Q: A phenylalanine on a loop of the YopX protein marks the site facing this antibody Fv.

The target is: MREILFRGKCRKSGRWIYGDLLKHGENDYSIYEEGKAYSIPVREETIGQYIGFKDYDGNRIFEGDIIKVSRKSKCGFGDIYGLVVAEWDSKQRAFVLLPSDDYFDDIRMIAVVNNKYNNPDLYKEVIA

The starting Fv is: VH: DVQLQQSGAELVRPGASVKLSCKASGYTFTDYEMHWVKQTPVHGLEWIGAIDPENGETAYSQKFKGKATKTADKSSSTAYMELRSLTSEDSAVYYCTIKPPGGDRLPYWGQGTLVTVSS VL: DIVMTQSPKSMSMSVGERVTLSCKASENNLFFVSWYQQKPEQSPKLLIYGASKRFTGVPDRFTGSGSATDFTLTLSSVQAEDLADYYCGQIYGLPLTFGAGTKLELK

Structure prediction before any mutation:
């Protein structure tokens, strides 16, 4: 069974909350953290899903994460390195890595370095 | 535990060749690139080249093309580097080190092999 | 080739002092810089990778920072066992390249 997990920023503190997403109504979302007896209201625009991959340090990668990646060179020895952002693409109905058109195949997700909500300037630089 | 055991010190004459070894244990040999680094007091740490033990692909620093040849033996989990036409400039400590798949680090280094070229 | 320039070449210090070592790259390396410690007659040991991540077993008094071209290694409080040569290195491009090193010595 694939792992289904969400995150969102707490409405009051701005802290990241990870767990099960609950929709109570229009624009009214909360997240249950594991082992908690209650859910925490989250900022809707920050809600993102775990994309099903972990970086090499075991950190789960979520929508909006900025990630160091590599792939094997097709023209000889070595790797090609870069930064990408994990995003949902409604047209493809899949998570994609931007600005590349690359599939998840042949890409190694080395490390989550930030996310577009905590560092919008780096996000803009990566997408540009 | 990951270990890289390098061959013993070499004392050789100019013009000769030497074949250094680096025996790996504690990980899947073919999953990691094997890199070789030369160290001298004058030039510090210099990358010589690397080999992918899975497919035998190699890369060499331009300075070491024609000087060094790298091979890997999957069955013994051992990487080799042959240095040819030795001169006094080849006197150095030579390290093997590994790079994990897709990694951004060189986490494990061999103990080094001292090569001394003297007349 | 990416040139890694370290400064200072050496420094003398007392136990407990805060130390900052510099490493500047000739090209943008993103976050693909590592720091190594080397003691006499030993191989290099990885301290920091990805510019800022401590390798397993490295004390938290070692802190790496920087990105792109400017990188630093900071020891918050130097211990006697930290006296060694320190090297930065990049794995962003081939050939891999290293700085010339910084030697830390006791006063």
């Amino acid at each position: 069974m694939r792992e289904i997990l969400f995150r969102g920023k707490c409405r009051k503190s701005g802290r990241w909350i990870y767990g099960d997403l609950l929709k109570h109504g229009e624009n009214d979302y909360s997240i249950y953290e594991e082992g908690k007896a209650y859910s925490i209201p989250v900022r809707e625009e920050t809600i993102g899903q775990y994309i099903g991959f972990k970086d090499y340090d075991g950190n789960r990668i979520f929508e909006g994460d900025i990630i160091k990646v590599s792939r094997k060179s097709k023209c000889g020895f070595g790797d090609i390195y870069g930064l990408v952002v994990a995003e949902w693409d409604s047209k493809q109905r899949a998570f994609v890595l931007l600005p590349s058109d690359d599939y998840f195949d042949d890409i190694r997700m080395i490390a989550v370095v930030n996310n577009k909500y905590n560092n919008p300037d780096l996000y803009k630089e990566v997408i540009a | 535990d990951v270990q890289l055991q390098q061959s013993g010190a070499e004392l050789v004459r100019p013009g000769a060749s030497v074949k250094l070894s680096c025996k790996a244990s504690g990980y899947t040999f073919t999953d990691y690139e094997m890199h070789w680094v030369k160290q001298t007091p004058v030039h510090g740490l210099e990358w010589i080249g690397a080999i992918d033990p899975e497919n035998g692909e190699t890369a060499y620093s331009q300075k070491f093309k024609g000087k060094a040849t790298k091979t890997a033996d999957k069955s013994s989990s051992t990487a080799y580097m042959e240095l040819r036409s030795l001169t006094s400039e080849d006197s150095a400590v030579y390290y093997c080190t590994i790079k994990p798949p897709g990694g951004d680090r060189l986490p494990y280094w061999g103990q080094g092999t001292l090569v001394t070229v003297s007349s | 080739d990416i040139v890694m320039t370290q400064s200072p070449k050496s420094m003398s210090m007392s136990v407990g002092e805060r130390v900052t070592l510099s490493c500047k790259a000739s090209e943008n390396n993103l976050f693909f810089v590592s720091w190594y410690q080397q003691k006499p007659e030993q191989s290099p040991k990885l301290l920091i990778y990805g510019a800022s991540k401590r390798f397993t077993g490295v004390p938290d008094r070692f802190t790496g920072s920087g990105s792109a071209t400017d990188f630093t290694l900071t020891l918050s409080s130097v211990q006697a066992e930290d006296l060694a040569d320190y090297y930065c290195g990049q794995i962003y491009g081939l050939p891999l390249t290293f700085g010339a090193g910084t030697k830390l010595e006791l006063k």

How do they meet?

A: That residue, F77, lies against H:E33, H:A50, H:D52, H:A59 and L:L94. H: and L: mark the binder's heavy and light chains, each numbered sequentially, and target residues have no prefix. All structures and binding effects here are computed, not measured.

Q: With the starting design as the reference, what does L:F32Y do in CDR-L1?

A: It is expected to hurt. The phenylalanine rests against K68, Y81 and I110, while the tyrosine cannot be placed reliably. Its hydroxyl may be unwelcome among those side chains.

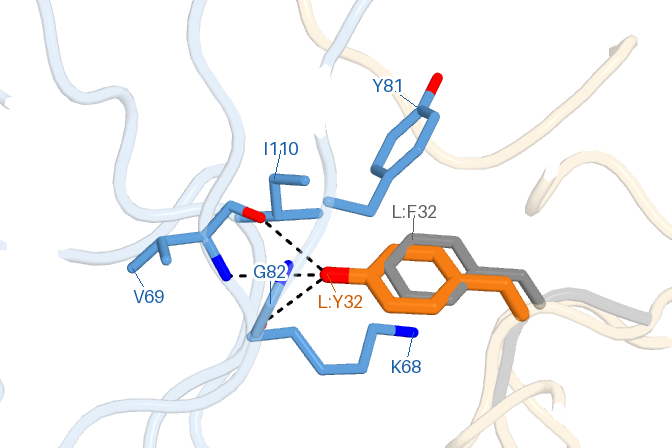
L:F32Y, with the old side chain gray, the new one orange, and target residues including K68, Y81 and I110 blue. In every panel, a dashed line is a polar contact in that particular model; some don't hold up in repeat predictions, and the text doesn't count them.

Q: What about H:E33D in CDR-H1?

A: It is predicted to be neutral, so the reference stands. Either acid touches F77 and sits near the like charge of D79. Added contacts, H:E57 with F77 and L:I91 with Y81, bring no evident gain.

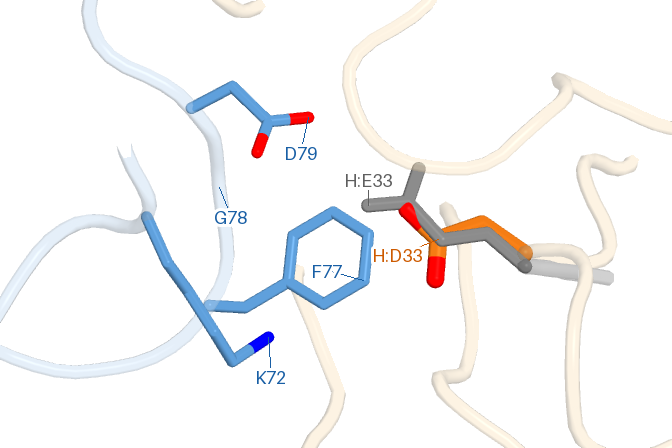
H:E33D beside F77 and D79.

Q: And H:G103S in CDR-H3?

A: Computed binding goes up, and this becomes the reference. Serine keeps the backbone hydrogen bond to Y81 and adds packing against Y56, which plausibly explains the gain.

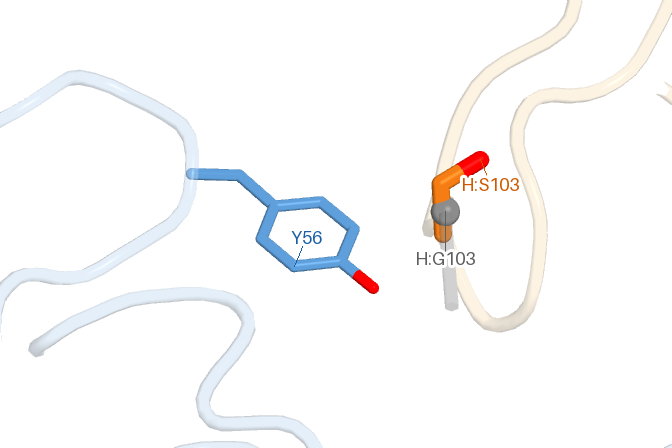
H:G103S beside Y56.

Q: Next door, how does H:G102F fare?

A: It is predicted to be strongly deleterious and is dropped. The ring meets Y56 and R108, and H:R105 also reaches Y56, but backbone hydrogen bonds from H:G102 to S70 and H:P101 to Y56 disappear. The loop may shift unfavorably in this setting.

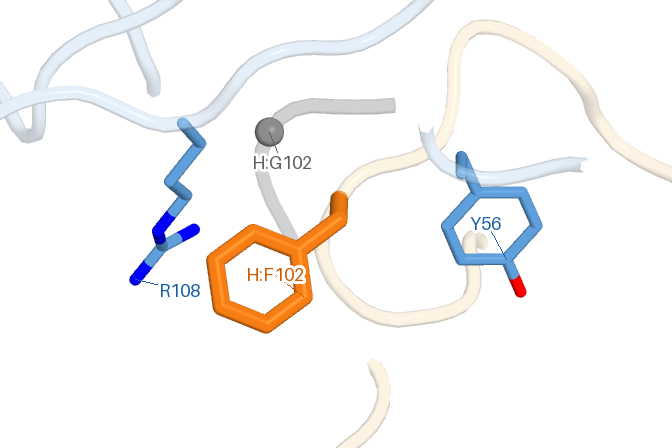
H:G102F near Y56 and R108, with the old binder laid onto the new pose.

Q: What happens with H:K99G, in the same loop?

A: Computed binding goes down sharply. Lysine forms a salt bridge with D79 and a hydrogen bond to Y81. The variant's pose is uncertain, but glycine has no side chain to supply either.

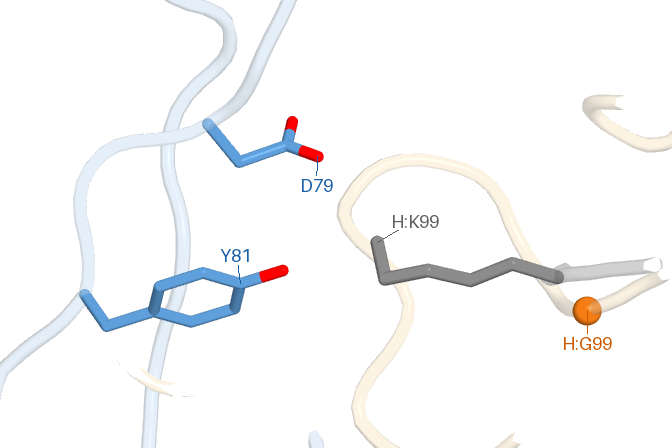
H:K99G near D79 and Y81, with the variant laid onto the earlier pose.

Q: And H:D52S in CDR-H2?

A: No real change is predicted, and aspartate stays. Both residues lie against F77, so that contact seems not to need a charge. A new backbone hydrogen bond from H:G102 to D79 yields no net advantage.

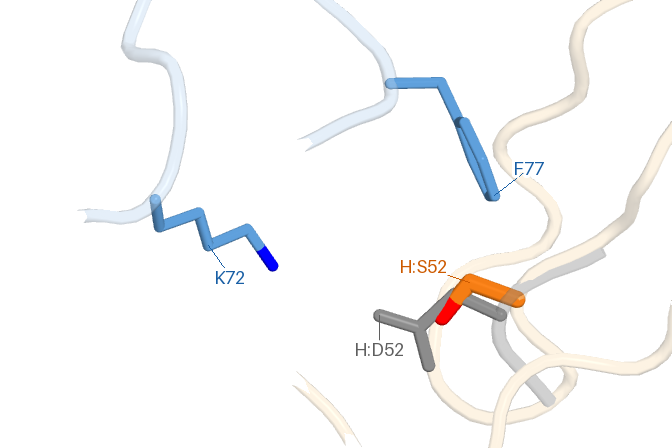
H:D52S beside K72 and F77.

Q: What does L:Y92F do in CDR-L3?

A: Computed binding holds level, leaving the reference unchanged. Either ring packs against Y81, suggesting that the hydroxyl adds little. L:F31 loses its contact with L122 at no apparent cost.

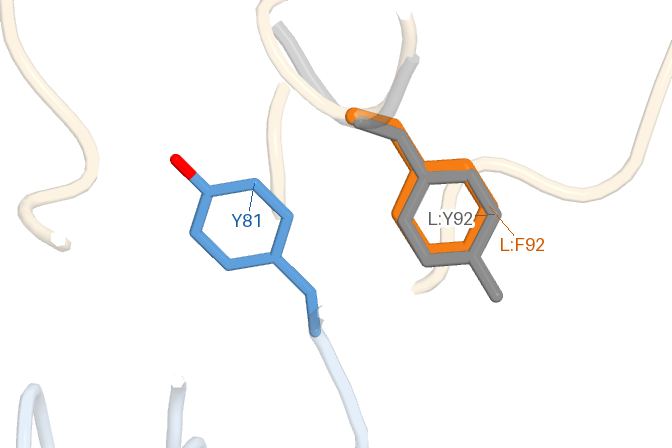
L:Y92F beside Y81.

Q: How about H:I51V in CDR-H2?

A: This substitution is predicted to be neutral and is not kept. Both side chains only graze F77, so shortening this one changes little at the interface.

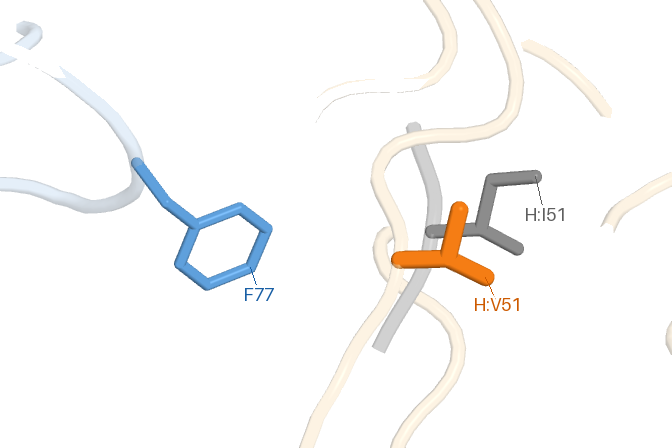
H:I51V near F77.

Q: What if H:D104R and H:R105I come together in CDR-H3?

A: The variant is expected to be a much weaker binder, with no dependable pose. In the reference, H:D104 pairs with K68 and touches I110, while H:R105 pairs with D57. Losing both charge matches probably matters, though this trial cannot apportion the damage.

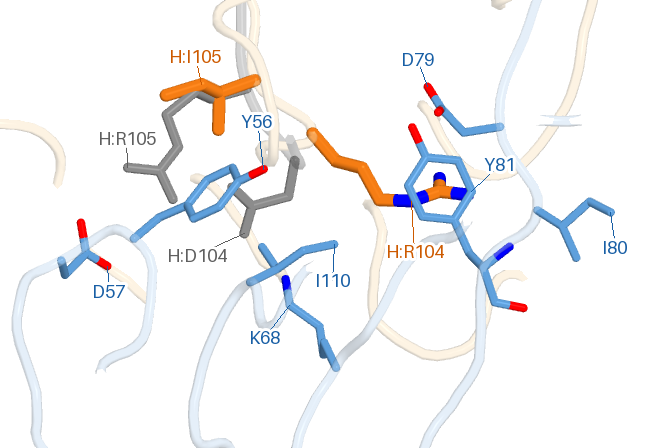
H:D104R and H:R105I near D57, K68 and I110, with the variant laid onto the earlier pose.

Q: Back in CDR-H1, what about H:E33R?

A: It is expected to hurt badly. A positive charge near D79 looks attractive, yet the arginine variant has no trustworthy placement. Perhaps the longer side chain cannot fit where glutamate meets F77.

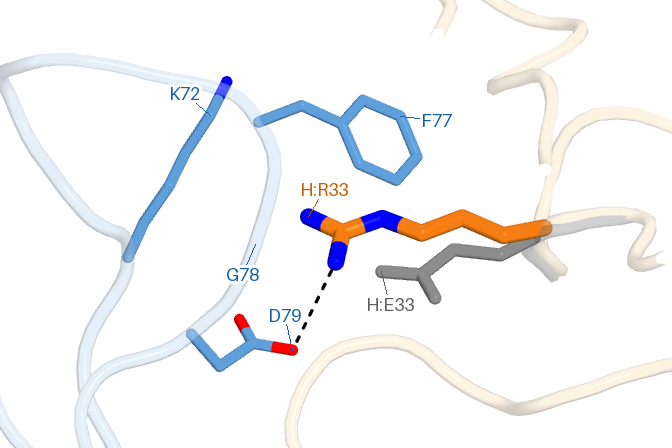
H:E33R near K72, F77 and D79.

Q: And H:E33M together with H:E57L in CDR-H2?

A: Computed binding goes down, so neither is kept. Both new side chains touch F77, and the like charge near D79 is gone, but so is the salt bridge from H:E57 to K72. That loss may outweigh the packing, although neither substitution is tested alone.

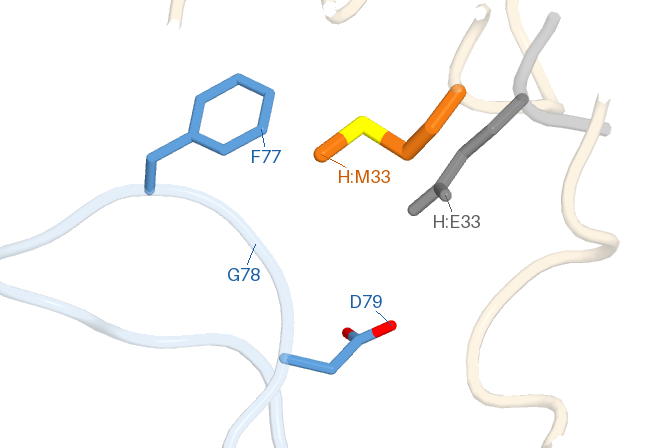
H:E33M beside F77, G78 and D79.

Q: What does H:D104W do in CDR-H3?

A: It is predicted to be highly deleterious. Tryptophan cannot replace the salt bridge to K68, and its position is unresolved. Like the arginine variant, it suggests that a small acid suits this spot.

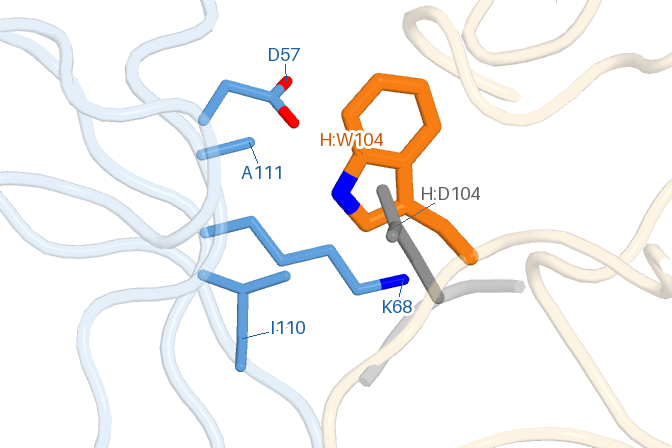
H:D104W near K68 and I110.

Q: And L:G50Q in CDR-L2?

A: A far weaker binder is expected. Glycine skims K68, and glutamine only brushes K68, I110 and A111. Although H:G102 gains a backbone hydrogen bond to D79, L:F31 loses its packing against L83 and V113, so the added bulk may displace the light chain.

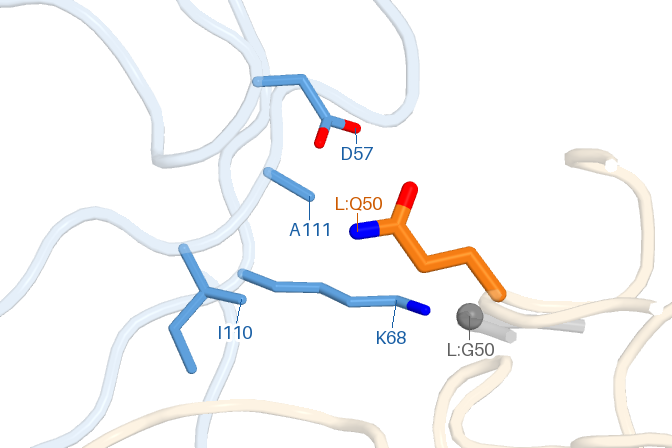
L:G50Q near K68, I110 and A111.

Q: How does H:P101R fare in CDR-H3?

A: It is expected to help, and joins H:G103S in the reference. Proline's backbone hydrogen bond to Y56 gives way to glancing contact with Y56 and R108, which hardly explains the gain. The benefit may arise elsewhere, as H:H35 now meets F77 and H:E57 meets G76 and F77.

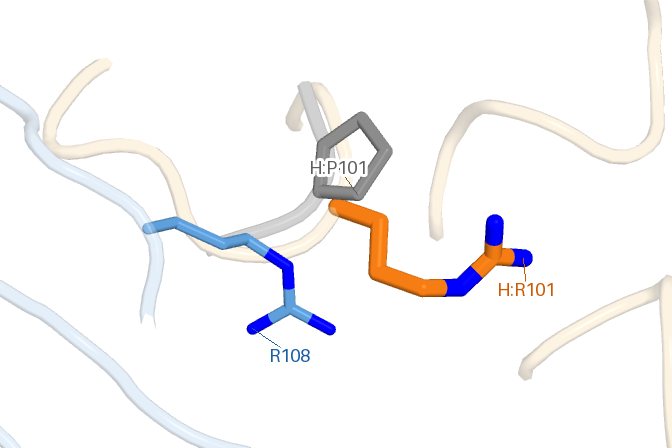
H:P101R near R108.

Q: What about L:F32V in CDR-L1?

A: Predicted binding is about the same, and phenylalanine stays. Valine keeps Y81 but gives up K68 and I110. L:L30 gains contact with Y81, while H:E57 leaves F77 and L:F31 leaves L83. A ring seems dispensable here.

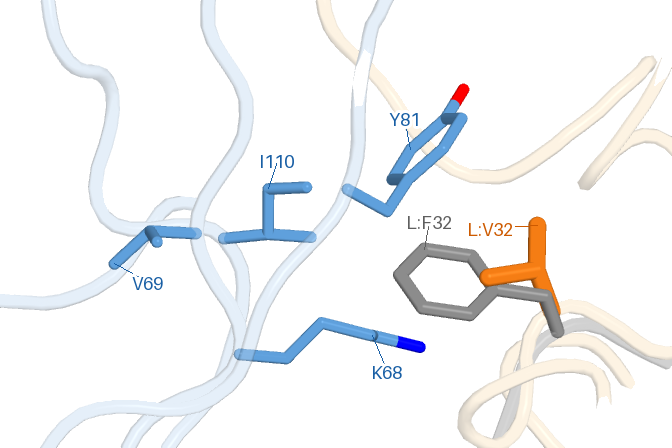
L:F32V near K68, Y81 and I110.

Q: And H:G102Y in CDR-H3 with the framework substitution L:Y49L?

A: The pair is predicted to be beneficial and enters the reference. H:Y102 trades glycine's backbone hydrogen bonds to S70 and D79 for packing against R108, while L:L49 gives up tyrosine's hydrogen bond to D57. H:D52 gains a salt bridge to K72 and H:P100 meets Y56, though H:R101 nears the like charge of K72 and H:S103 loses its bond to Y81.

Aromatic rings often pair well with arginine, but phenylalanine also reaches R108 and fares poorly in an earlier reference. The hydroxyl, the neighboring H:R101 or L:Y49L could make the difference.

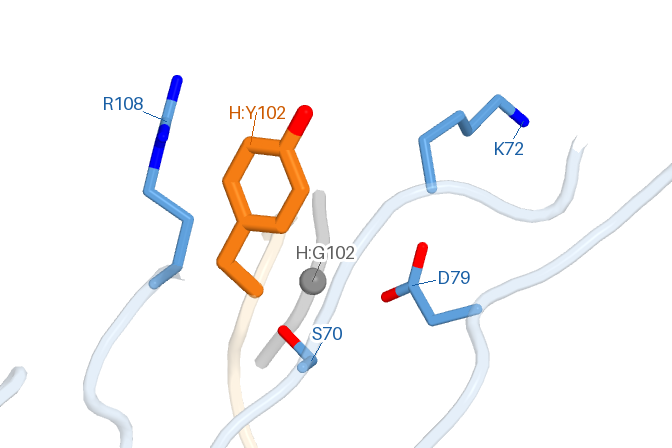
H:G102Y near S70, K72, D79 and R108.

Q: Which design comes out best overall?

A: The one carrying H:P101R, H:G102Y, H:G103S and L:Y49L. It is expected to be a much stronger binder than the start, and its interface is modelled with confidence.

Its sequence is: VH: DVQLQQSGAELVRPGASVKLSCKASGYTFTDYEMHWVKQTPVHGLEWIGAIDPENGETAYSQKFKGKATKTADKSSSTAYMELRSLTSEDSAVYYCTIKPRYSDRLPYWGQGTLVTVSS VL: DIVMTQSPKSMSMSVGERVTLSCKASENNLFFVSWYQQKPEQSPKLLILGASKRFTGVPDRFTGSGSATDFTLTLSSVQAEDLADYYCGQIYGLPLTFGAGTKLELK

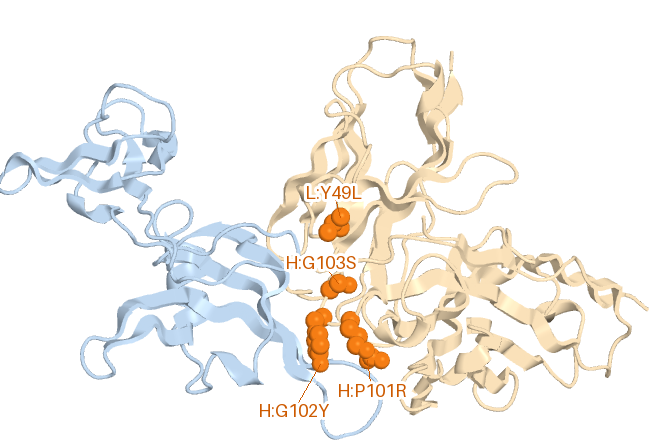
The final complex, with the target pale blue, the binder pale orange and side chains that differ from the start as orange spheres.

Q: So what does this target want from a binder?

A: The predictions favor matched charges, most clearly H:K99 facing D79 and H:D104 facing K68. The best design also sets H:R105 and L:K53 against D57, and H:D52 and H:E57 against K72, though serine is tolerated at H:52.

They also favor enclosing F77, with an acid retained at H:33, and covering Y81 with hydrophobic side chains: phenylalanine or valine at L:32 and an aromatic ring at L:92. In CDR-H3, they prefer serine at H:103 against Y56 and arginine at H:101, while tyrosine at H:102 has support only alongside L:Y49L.

They argue against stripping the charges from H:K99 or H:D104, putting arginine at H:33, adding a hydroxyl to L:F32, enlarging L:G50 to glutamine, or assuming that any ring will suit H:102.